Redesigning a minibinder for an HMA domain-containing protein

The target is an HMA domain-containing protein from Actinomycetota: MSISVEVQVIGMTCGHCVSAVTEEVSGVAGVTGVDVDLAAGRVTITSESGFDLDEVEAAIAEAGYSLA

The starting design is an 86-residue minibinder: SSVIALIAEALRAEFARREIEIEAEALRIEFRLPGGGGTVRVEATGKELLEMLEEFARALERDPEASEEARRDLRDLVERYRRLAQ

This is the structural model for those sequences.
């Protein structure tokens, strides 16, 4: 099974964002991939088993940003 | 907010609208997150499709946020697809 979740993230305005968001979101249980589109402000999260969106929200907050 | 619970509710809604089609042994579903801040896409193919549906059904049985109607509808879908996969 392939699950892909795209979320809009507020505040990603620099290159550091990609590394920080990728690191924090990848640590969420069940997440198998993270792609950051800085120009679009979009983060794509892939999983095979699912994950908790509240944990992703917390991970994004830990990186210094917020969900739209 | 479990992604599995959101997928299960989306599947139930699409099933009720008769918008779920199993063609070429693939299932593709796309829906927006509550609140509109994102999009969920689910894809399963071939023999993985039956396994995915069974996993969703098991996860939904354990998810306290899932409705009884969603649990039942997903079980019925699994049984239907199992017959098609014979």
């Amino acid at each position: 099974m392939s699950i892909s979740v795209e979320v809009q993230v507020i505040g990603m305005t620099c290159g550091h964002c990609v590394s920080a968001v990728t690191e924090e979101v990848s640590g969420v249980a069940g997440v198998t991939g993270v792609d950051v589109d800085l120009a679009a402000g979009r983060v794509t999260i892939t999983s095979e088993s699912g994950f908790d969106l509240d944990e992703v929200e917390a991970a994004i907050a830990e990186a210094g940003y917020s969900l739209a | 907010s479990s992604v599995i619970a959101l997928i299960a509710e989306a599947l139930r809604a699409e099933f009720a609208r008769r918008e779920i089609e199993i063609e070429a042994e693939a299932l593709r579903i796309e829906f927006r997150l509550p609140g509109g801040g994102g999009t969920v896409r689910v894809e399963a193919t071939g023999k993985e499709l039956l396994e995915m549906l069974e996993e969703f059904a098991r996860a939904l049985e354990r998810d306290p946020e899932a409705s009884e109607e969603a649990r039942r509808d997903l079980r019925d879908l699994v049984e239907r697809y199992r017959r098609l996969a014979q």

All structures and outcomes here come from computer prediction, and none has been confirmed by experiment.

At the site, the binder's second strand pairs backbone to backbone with target Ser2, Ser4, Glu6 and Gln8. Nearby binder side chains cover a hydrophobic patch formed by target Met1, Ile3, Val5, Phe51 and Leu53. Below, residues belong to the binder unless marked as the target's. Each step modifies the working design, meaning the best so far.

Step 1 puts glutamate in place of Val3 and arginine in place of Glu43. Val3, in the first helix, rests against target Val5, Phe51 and Leu53, while Glu43 pairs with target Ser2. Is this variant predicted to bind more strongly?

Result: No, it appears to bind more weakly and is dropped. No reliable binding arrangement emerges, plausibly because a charge at position 3 suits the hydrophobic patch poorly.

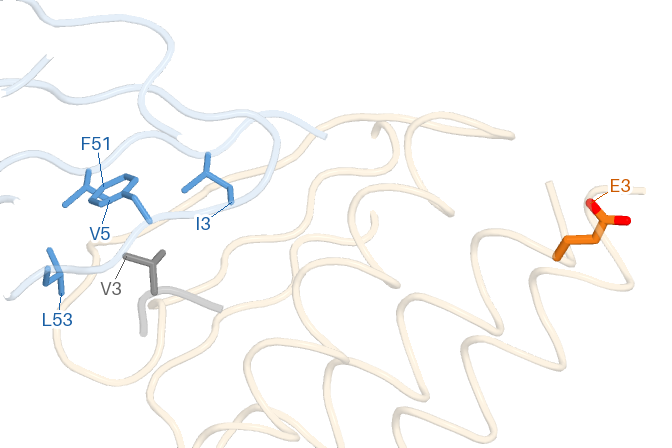
Glutamate in place of Val3, laid onto the earlier design's pose near target Ile3, Val5, Phe51 and Leu53, with the old side chain gray, the new one orange and target residues blue. Here and below, any dashes link polar atoms that lie close in one sampled model; the discussion ignores those that don't recur across predictions.

Step 2 puts threonine in place of Gly37 and tyrosine in place of Arg41. These second-strand residues pair with target Gln8 and Ser4 respectively, and Arg41 forms a salt bridge with target Glu6. Gain, loss or no real change in predicted binding?

Result: No real change, so the working design stays. The backbone bonds survive, Tyr41 lies against target Ser4 and Glu6, and Glu48 gains a hydrogen bond to target Met1. The salt bridge seems replaceable.

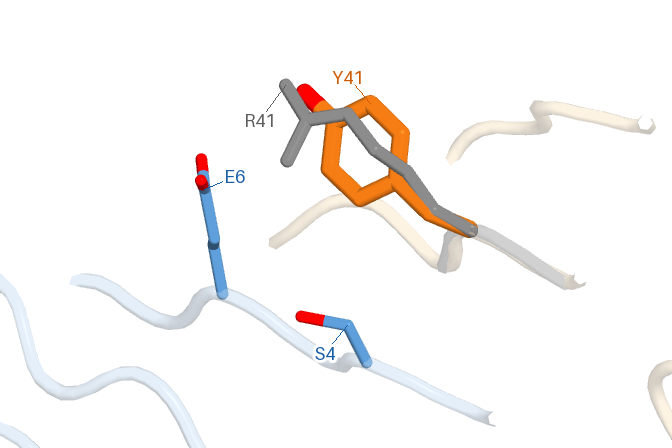
Tyrosine in place of Arg41, with target Ser4 and Glu6.

Step 3 puts isoleucine in place of both Val3, on the hydrophobic patch, and Ala44, a second-strand residue with no lasting target contact. Is the target expected to be held more firmly?

Result: Yes, more firmly in the model, and both swaps are kept. Binder Ile3 touches target Ile3 and Phe51, retaining a backbone bond to the latter, while Ile44 reaches target Met1. Larger hydrophobic side chains probably fill the interface better, though either swap could be responsible.

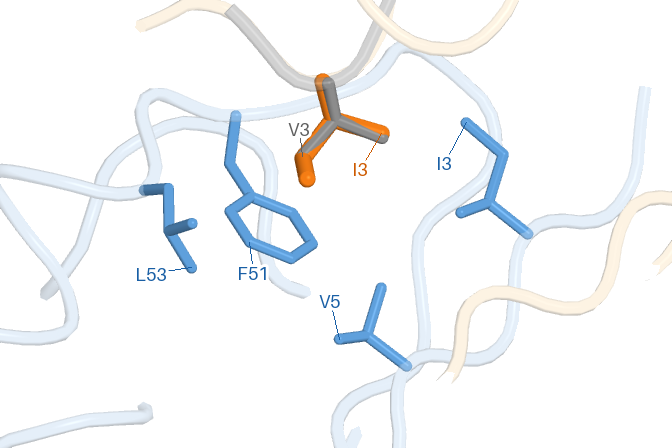
Isoleucine in place of Val3, with target Ile3, Val5, Phe51 and Leu53.

Step 4 puts arginine in place of Leu33, which touches target Leu53 from the first strand, and alanine in place of Ile44, which touches target Met1. Should this count as a predicted gain of binding?

Result: No, it loses predicted binding and is set aside. The model cannot place the binder with confidence. Alanine probably gives up the contact with target Met1, but the two effects cannot be separated.

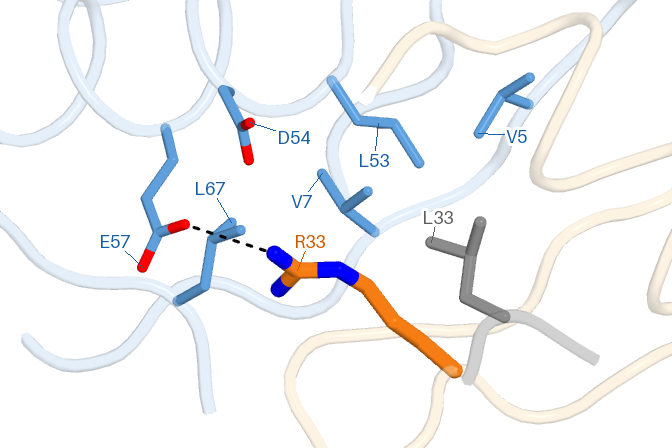
Arginine in place of Leu33, with target Val5, Val7, Leu53, Asp54, Glu57 and Leu67.

Step 5 puts tyrosine in place of Leu33, beside target Leu53, and threonine in place of Val42, which meets target Met1 from the second strand. Is predicted binding improved, or does it regress?

Result: A large regression, and neither swap is kept. With no dependable structure, one can only infer that threonine's hydroxyl or tyrosine's bulk disturbs the hydrophobic packing.

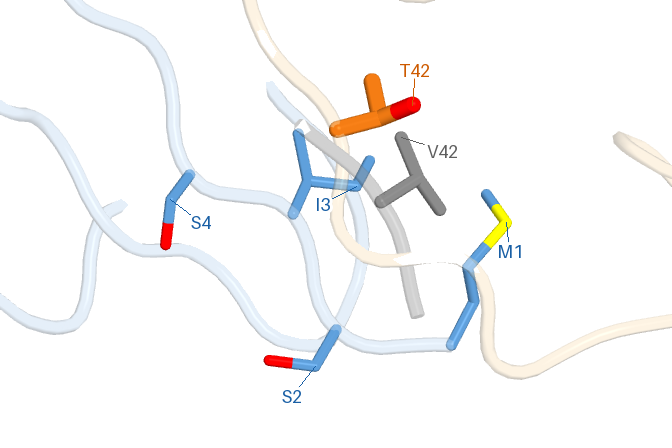
Threonine in place of Val42, with target Met1, Ser2, Ile3 and Ser4.

Step 6 again puts tyrosine in place of Leu33, now with lysine in place of Arg41, the salt-bridge partner of target Glu6. Is this likely to harm modelled binding?

Result: Yes, it is likely harmful, so the working design stands. Tyr33 touches target Leu53 and Leu67 and hydrogen-bonds to target Glu57. The binder shifts, pairing Lys41 with target Glu6 through the backbone, while Ile7, Gly37 and Thr39 lose their contacts. The new interactions apparently do not repay the losses.

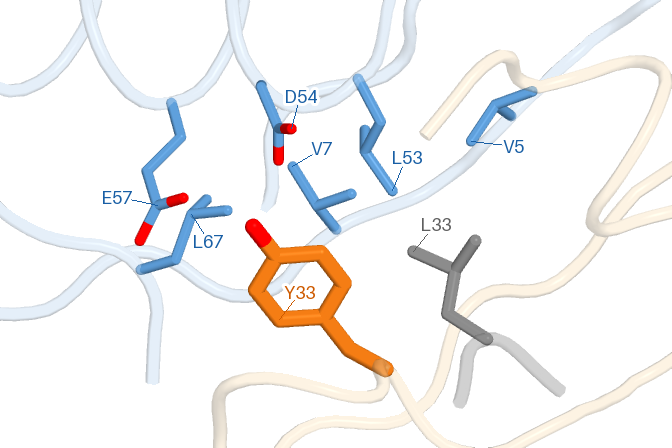
Tyrosine in place of Leu33, with target Val5, Val7, Leu53, Asp54, Glu57 and Leu67.

Step 7 puts arginine in place of Ile7, which meets target Ile3 from the first helix, and leucine in place of Val40, which meets target Val5 from the second strand. Is stronger binding predicted?

Result: No, it appears far weaker, and the pair is dropped. The binder's placement is uncertain. Arginine may bring charge into a greasy contact, and leucine generally favors strands less than valine does.

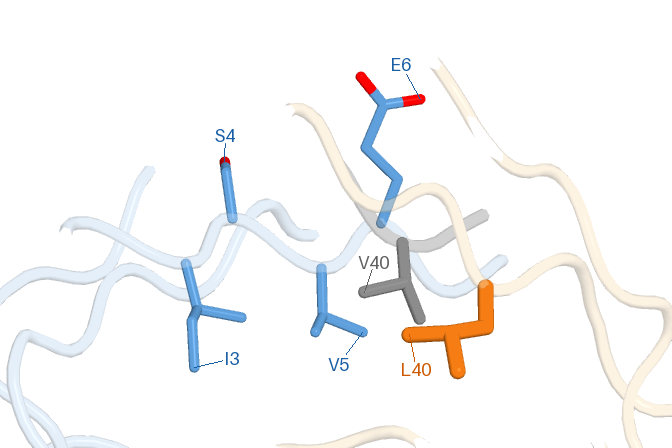
Leucine in place of Val40, with target Ile3, Ser4, Val5 and Glu6.

Step 8 puts glutamine in place of Gly37, paired with target Gln8, and histidine in place of Gly38, which only grazes target Glu6 and Val7. Does the model show gain, loss or no real change?

Result: No real change, and the glycines stay. Gln37 trades its backbone pairing for contact with target Ala68. His38 lies against target Val7 and Gln8 and hydrogen-bonds to the latter's backbone, perhaps balancing the loss.

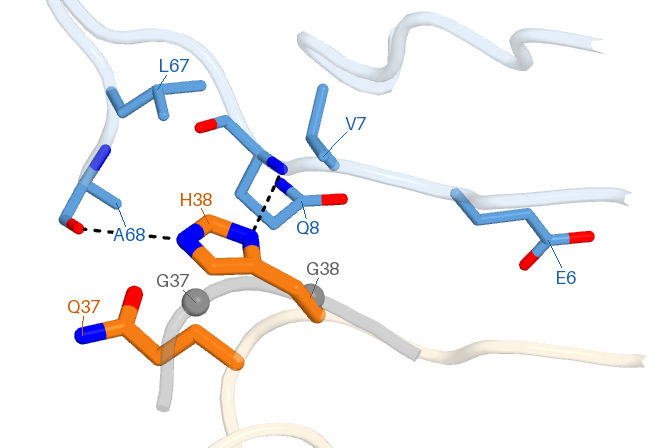
Glutamine in place of Gly37 and histidine in place of Gly38, with target Glu6, Val7, Gln8, Leu67 and Ala68.

Step 9 puts threonine in place of binder Ile3, which touches target Ile3 and Phe51, and aspartate in place of Glu43, paired with target Ser2. Does the predicted grip become firmer?

Result: No, it is predicted to loosen, so neither swap stays. Both backbone pairings persist. Thr3 adds a hydrogen bond to target Phe51 and touches target Leu53, but leaves target Ile3. Hydrophobic bulk may be worth more here than a polar bond, although aspartate, a poor strand former, could share the blame.

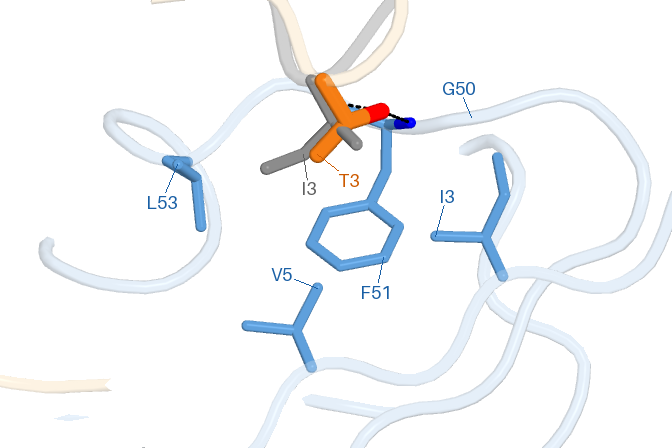
Threonine in place of binder Ile3, with target Ile3, Val5, Gly50, Phe51 and Leu53.

Step 10 revisits the same contacts, with glutamate in place of Ile3 and threonine in place of Glu43. Should we expect a gain of binding?

Result: No, predicted binding falls sharply, and the variant is discarded. No convincing complex forms. As in step 1, burying a carboxylate in the hydrophobic patch is a likely cause.

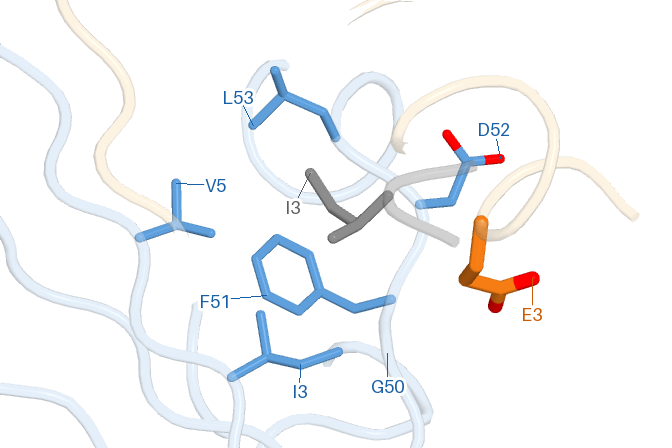
Glutamate in place of binder Ile3, with target Ile3, Val5, Gly50, Phe51, Asp52 and Leu53.

Step 11 puts proline in place of Ile22, a loop residue without steady target contact, and arginine in place of Leu33, beside target Leu53. For predicted binding, is this an improvement or a regression?

Result: A large improvement, and both swaps join the working design. Arg33 lies along target Leu53 and Leu67, forms a salt bridge with target Glu57, and hydrogen-bonds to the backbone of target Leu67 and Ala68. The binder shifts: Gly38 pairs with target Ala68, Val40 meets target Val7 and Arg41 pairs with target Glu6, while Ile7, Gly37 and Thr39 lose their contacts.

Arginine's long stem and charged tip seem to suit this border between hydrophobic and acidic surface. Yet it was also in the losing pair of step 4, so any benefit may depend on Ile44 or Pro22.

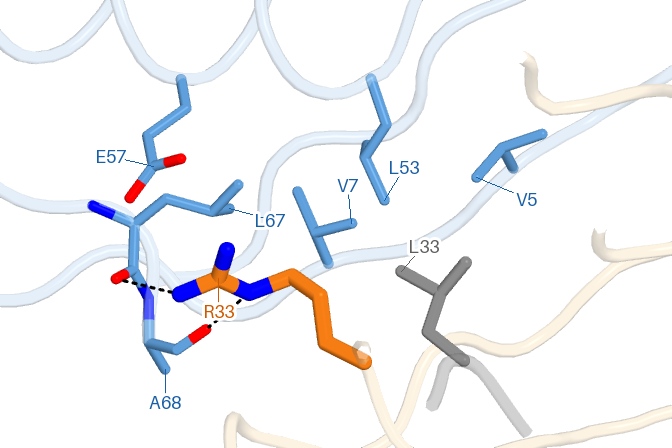
Arginine in place of Leu33, with target Val5, Val7, Leu53, Glu57, Leu67 and Ala68.

Step 12 puts valine in place of Ser1, whose backbone bonds to target Asp52, Leu53 and Asp54, and tyrosine in place of Thr45, now paired with target Ser2. Is harm to modelled binding likely?

Result: Yes, severe harm is predicted, and both are dropped. Those bonds remain, Tyr45 leans on target Ser2 and Phe56 meets target Met1, but Gly38 lets go of target Ala68. These small changes hardly explain so large a loss.

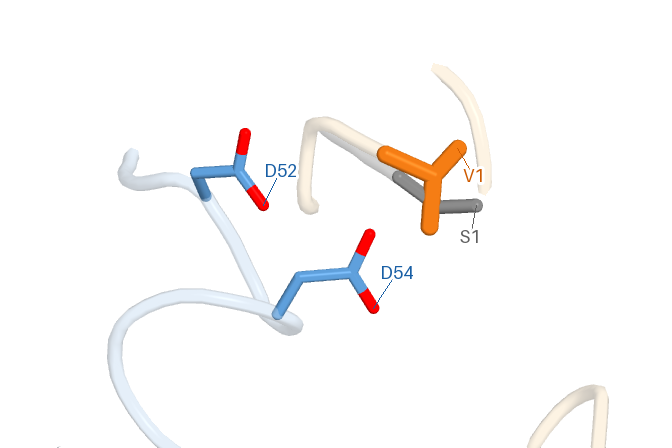
Valine in place of Ser1, with target Asp52 and Asp54.

Step 13 puts methionine in place of Ile3, now against target Val5, Gly50 and Phe51, and leucine in place of Glu43, now paired with target Ser4. Is this variant predicted to bind more strongly?

Result: No, it appears to bind far more weakly and is not kept. No trustworthy structure shows why. Methionine is hydrophobic too, so if position 3 is responsible, shape probably matters as well.

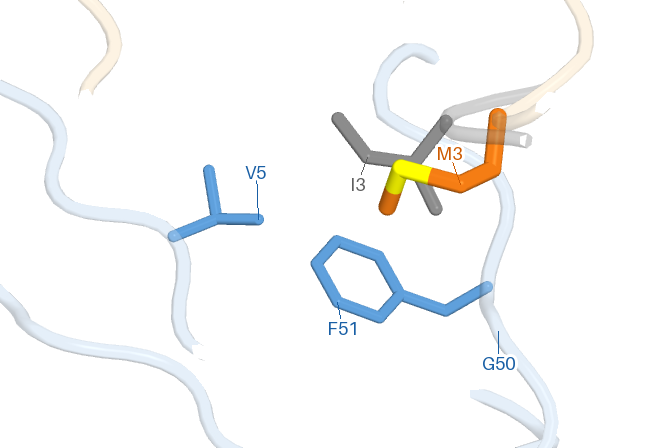
Methionine in place of Ile3, with target Val5, Gly50 and Phe51.

Step 14 puts proline in place of Ile20, a loop residue with no regular target contact, and lysine in place of Glu55, which touches target Met1 from the second helix. Gain, loss or no real change in computed binding?

Result: Gain, and both swaps are carried forward. Lys55 still touches target Met1, now joined by Phe56, and Ile4 reaches target Ser49. Pro20 makes no steady contact. Lysine's longer hydrocarbon stem may suit methionine, or proline may stiffen the loop.

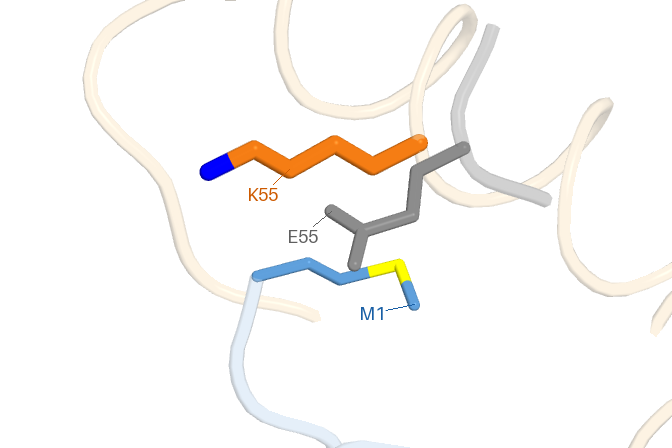
Lysine in place of Glu55, with target Met1.

Step 15 puts tyrosine in place of Ile44 and isoleucine in place of Lys55, both of which touch target Met1. Would the modelled target be held more firmly?

Result: No, far less firmly by prediction, so the working design stays. The binder finds no clear position. A tyrosine ring may crowd target Met1, and isoleucine may suit the helix less well.

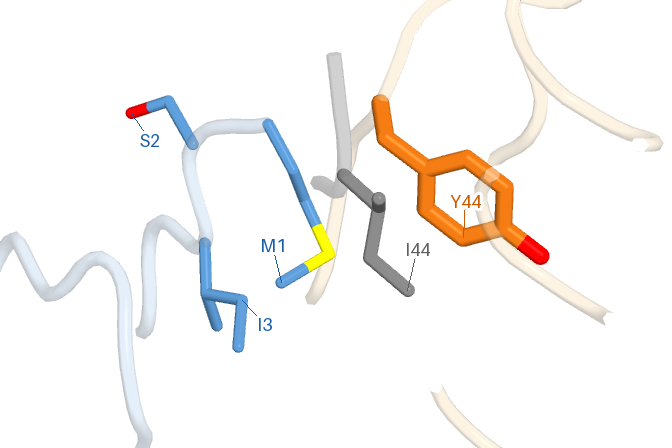
Tyrosine in place of Ile44, with target Met1, Ser2 and Ile3.

Step 16 puts leucine in place of Ile3, against target Val5, Gly50 and Phe51, and threonine in place of Ile44, against target Met1. Does this qualify as a predicted gain of binding?

Result: No, the predicted loss is large, and both isoleucines stay. The complex is too uncertain to read. Leucine branches differently and threonine is smaller and polar, so either could spoil a close hydrophobic fit.

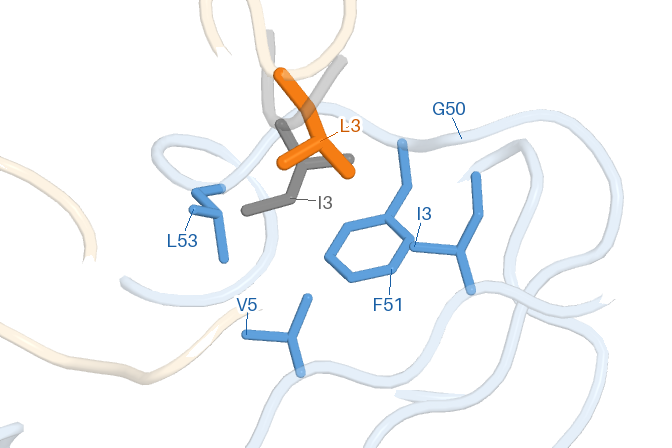
Leucine in place of binder Ile3, with target Ile3, Val5, Gly50, Phe51 and Leu53.

Step 17 puts glutamate in place of Lys55, beside target Met1, and serine in place of Arg58, on the same helix but without lasting target contact. Is the prediction an improvement or a regression?

Result: A large regression, and neither swap is kept. Glu55 still touches target Met1, and Leu6, Ile44 and Lys47 gain contacts, although Ile4 loses target Ser49. The contacts do not explain the drop. Making the binder more negative may be costly against this acidic target.

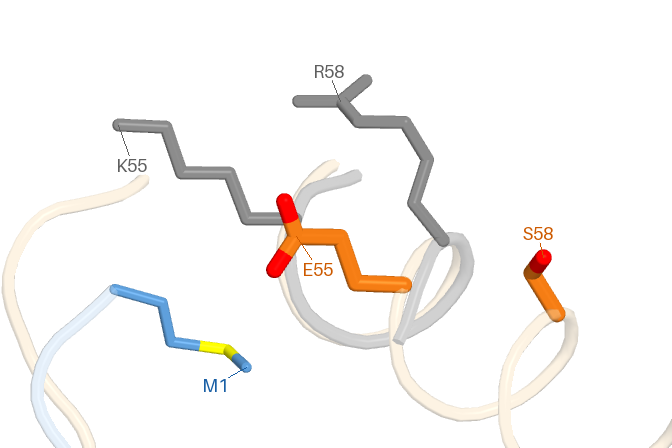
Glutamate in place of Lys55 and serine in place of Arg58, with target Met1.

The best design comes from step 14 and is predicted to bind far better than the start. It carries Ile3, Pro20, Pro22, Arg33, Ile44 and Lys55: SSIIALIAEALRAEFARREPEPEAEALRIEFRRPGGGGTVRVEITGKELLEMLEKFARALERDPEASEEARRDLRDLVERYRRLAQ

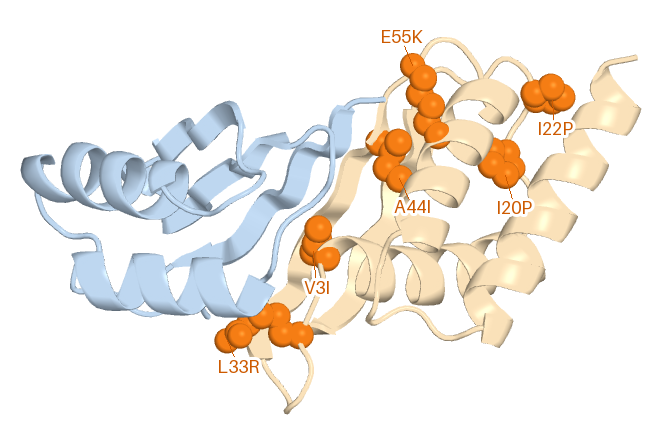
The whole final complex, with the target pale blue, the binder pale orange and side chains that differ from the start as orange spheres.

For this target, the predictions favor a binder strand whose positions 41, 43 and 45 pair with target Glu6, Ser4 and Ser2, with Val40 and Val42 covering target Val7 and Val5. Backbone bonds from Ser1 and Gly38 extend the interface. They favor isoleucine at position 3 against target Phe51, isoleucine at 44 joining Lys55 and Phe56 around target Met1, and arginine at 33 reaching target Glu57, Leu67 and Ala68. The loop prolines may help indirectly.

Because swaps came in pairs, each individual preference is an inference. With that caution, the predictions argue against charged, polar or differently shaped residues at position 3, small, polar or aromatic ones at 44, tyrosine at 33, and removing positive charge from the second helix.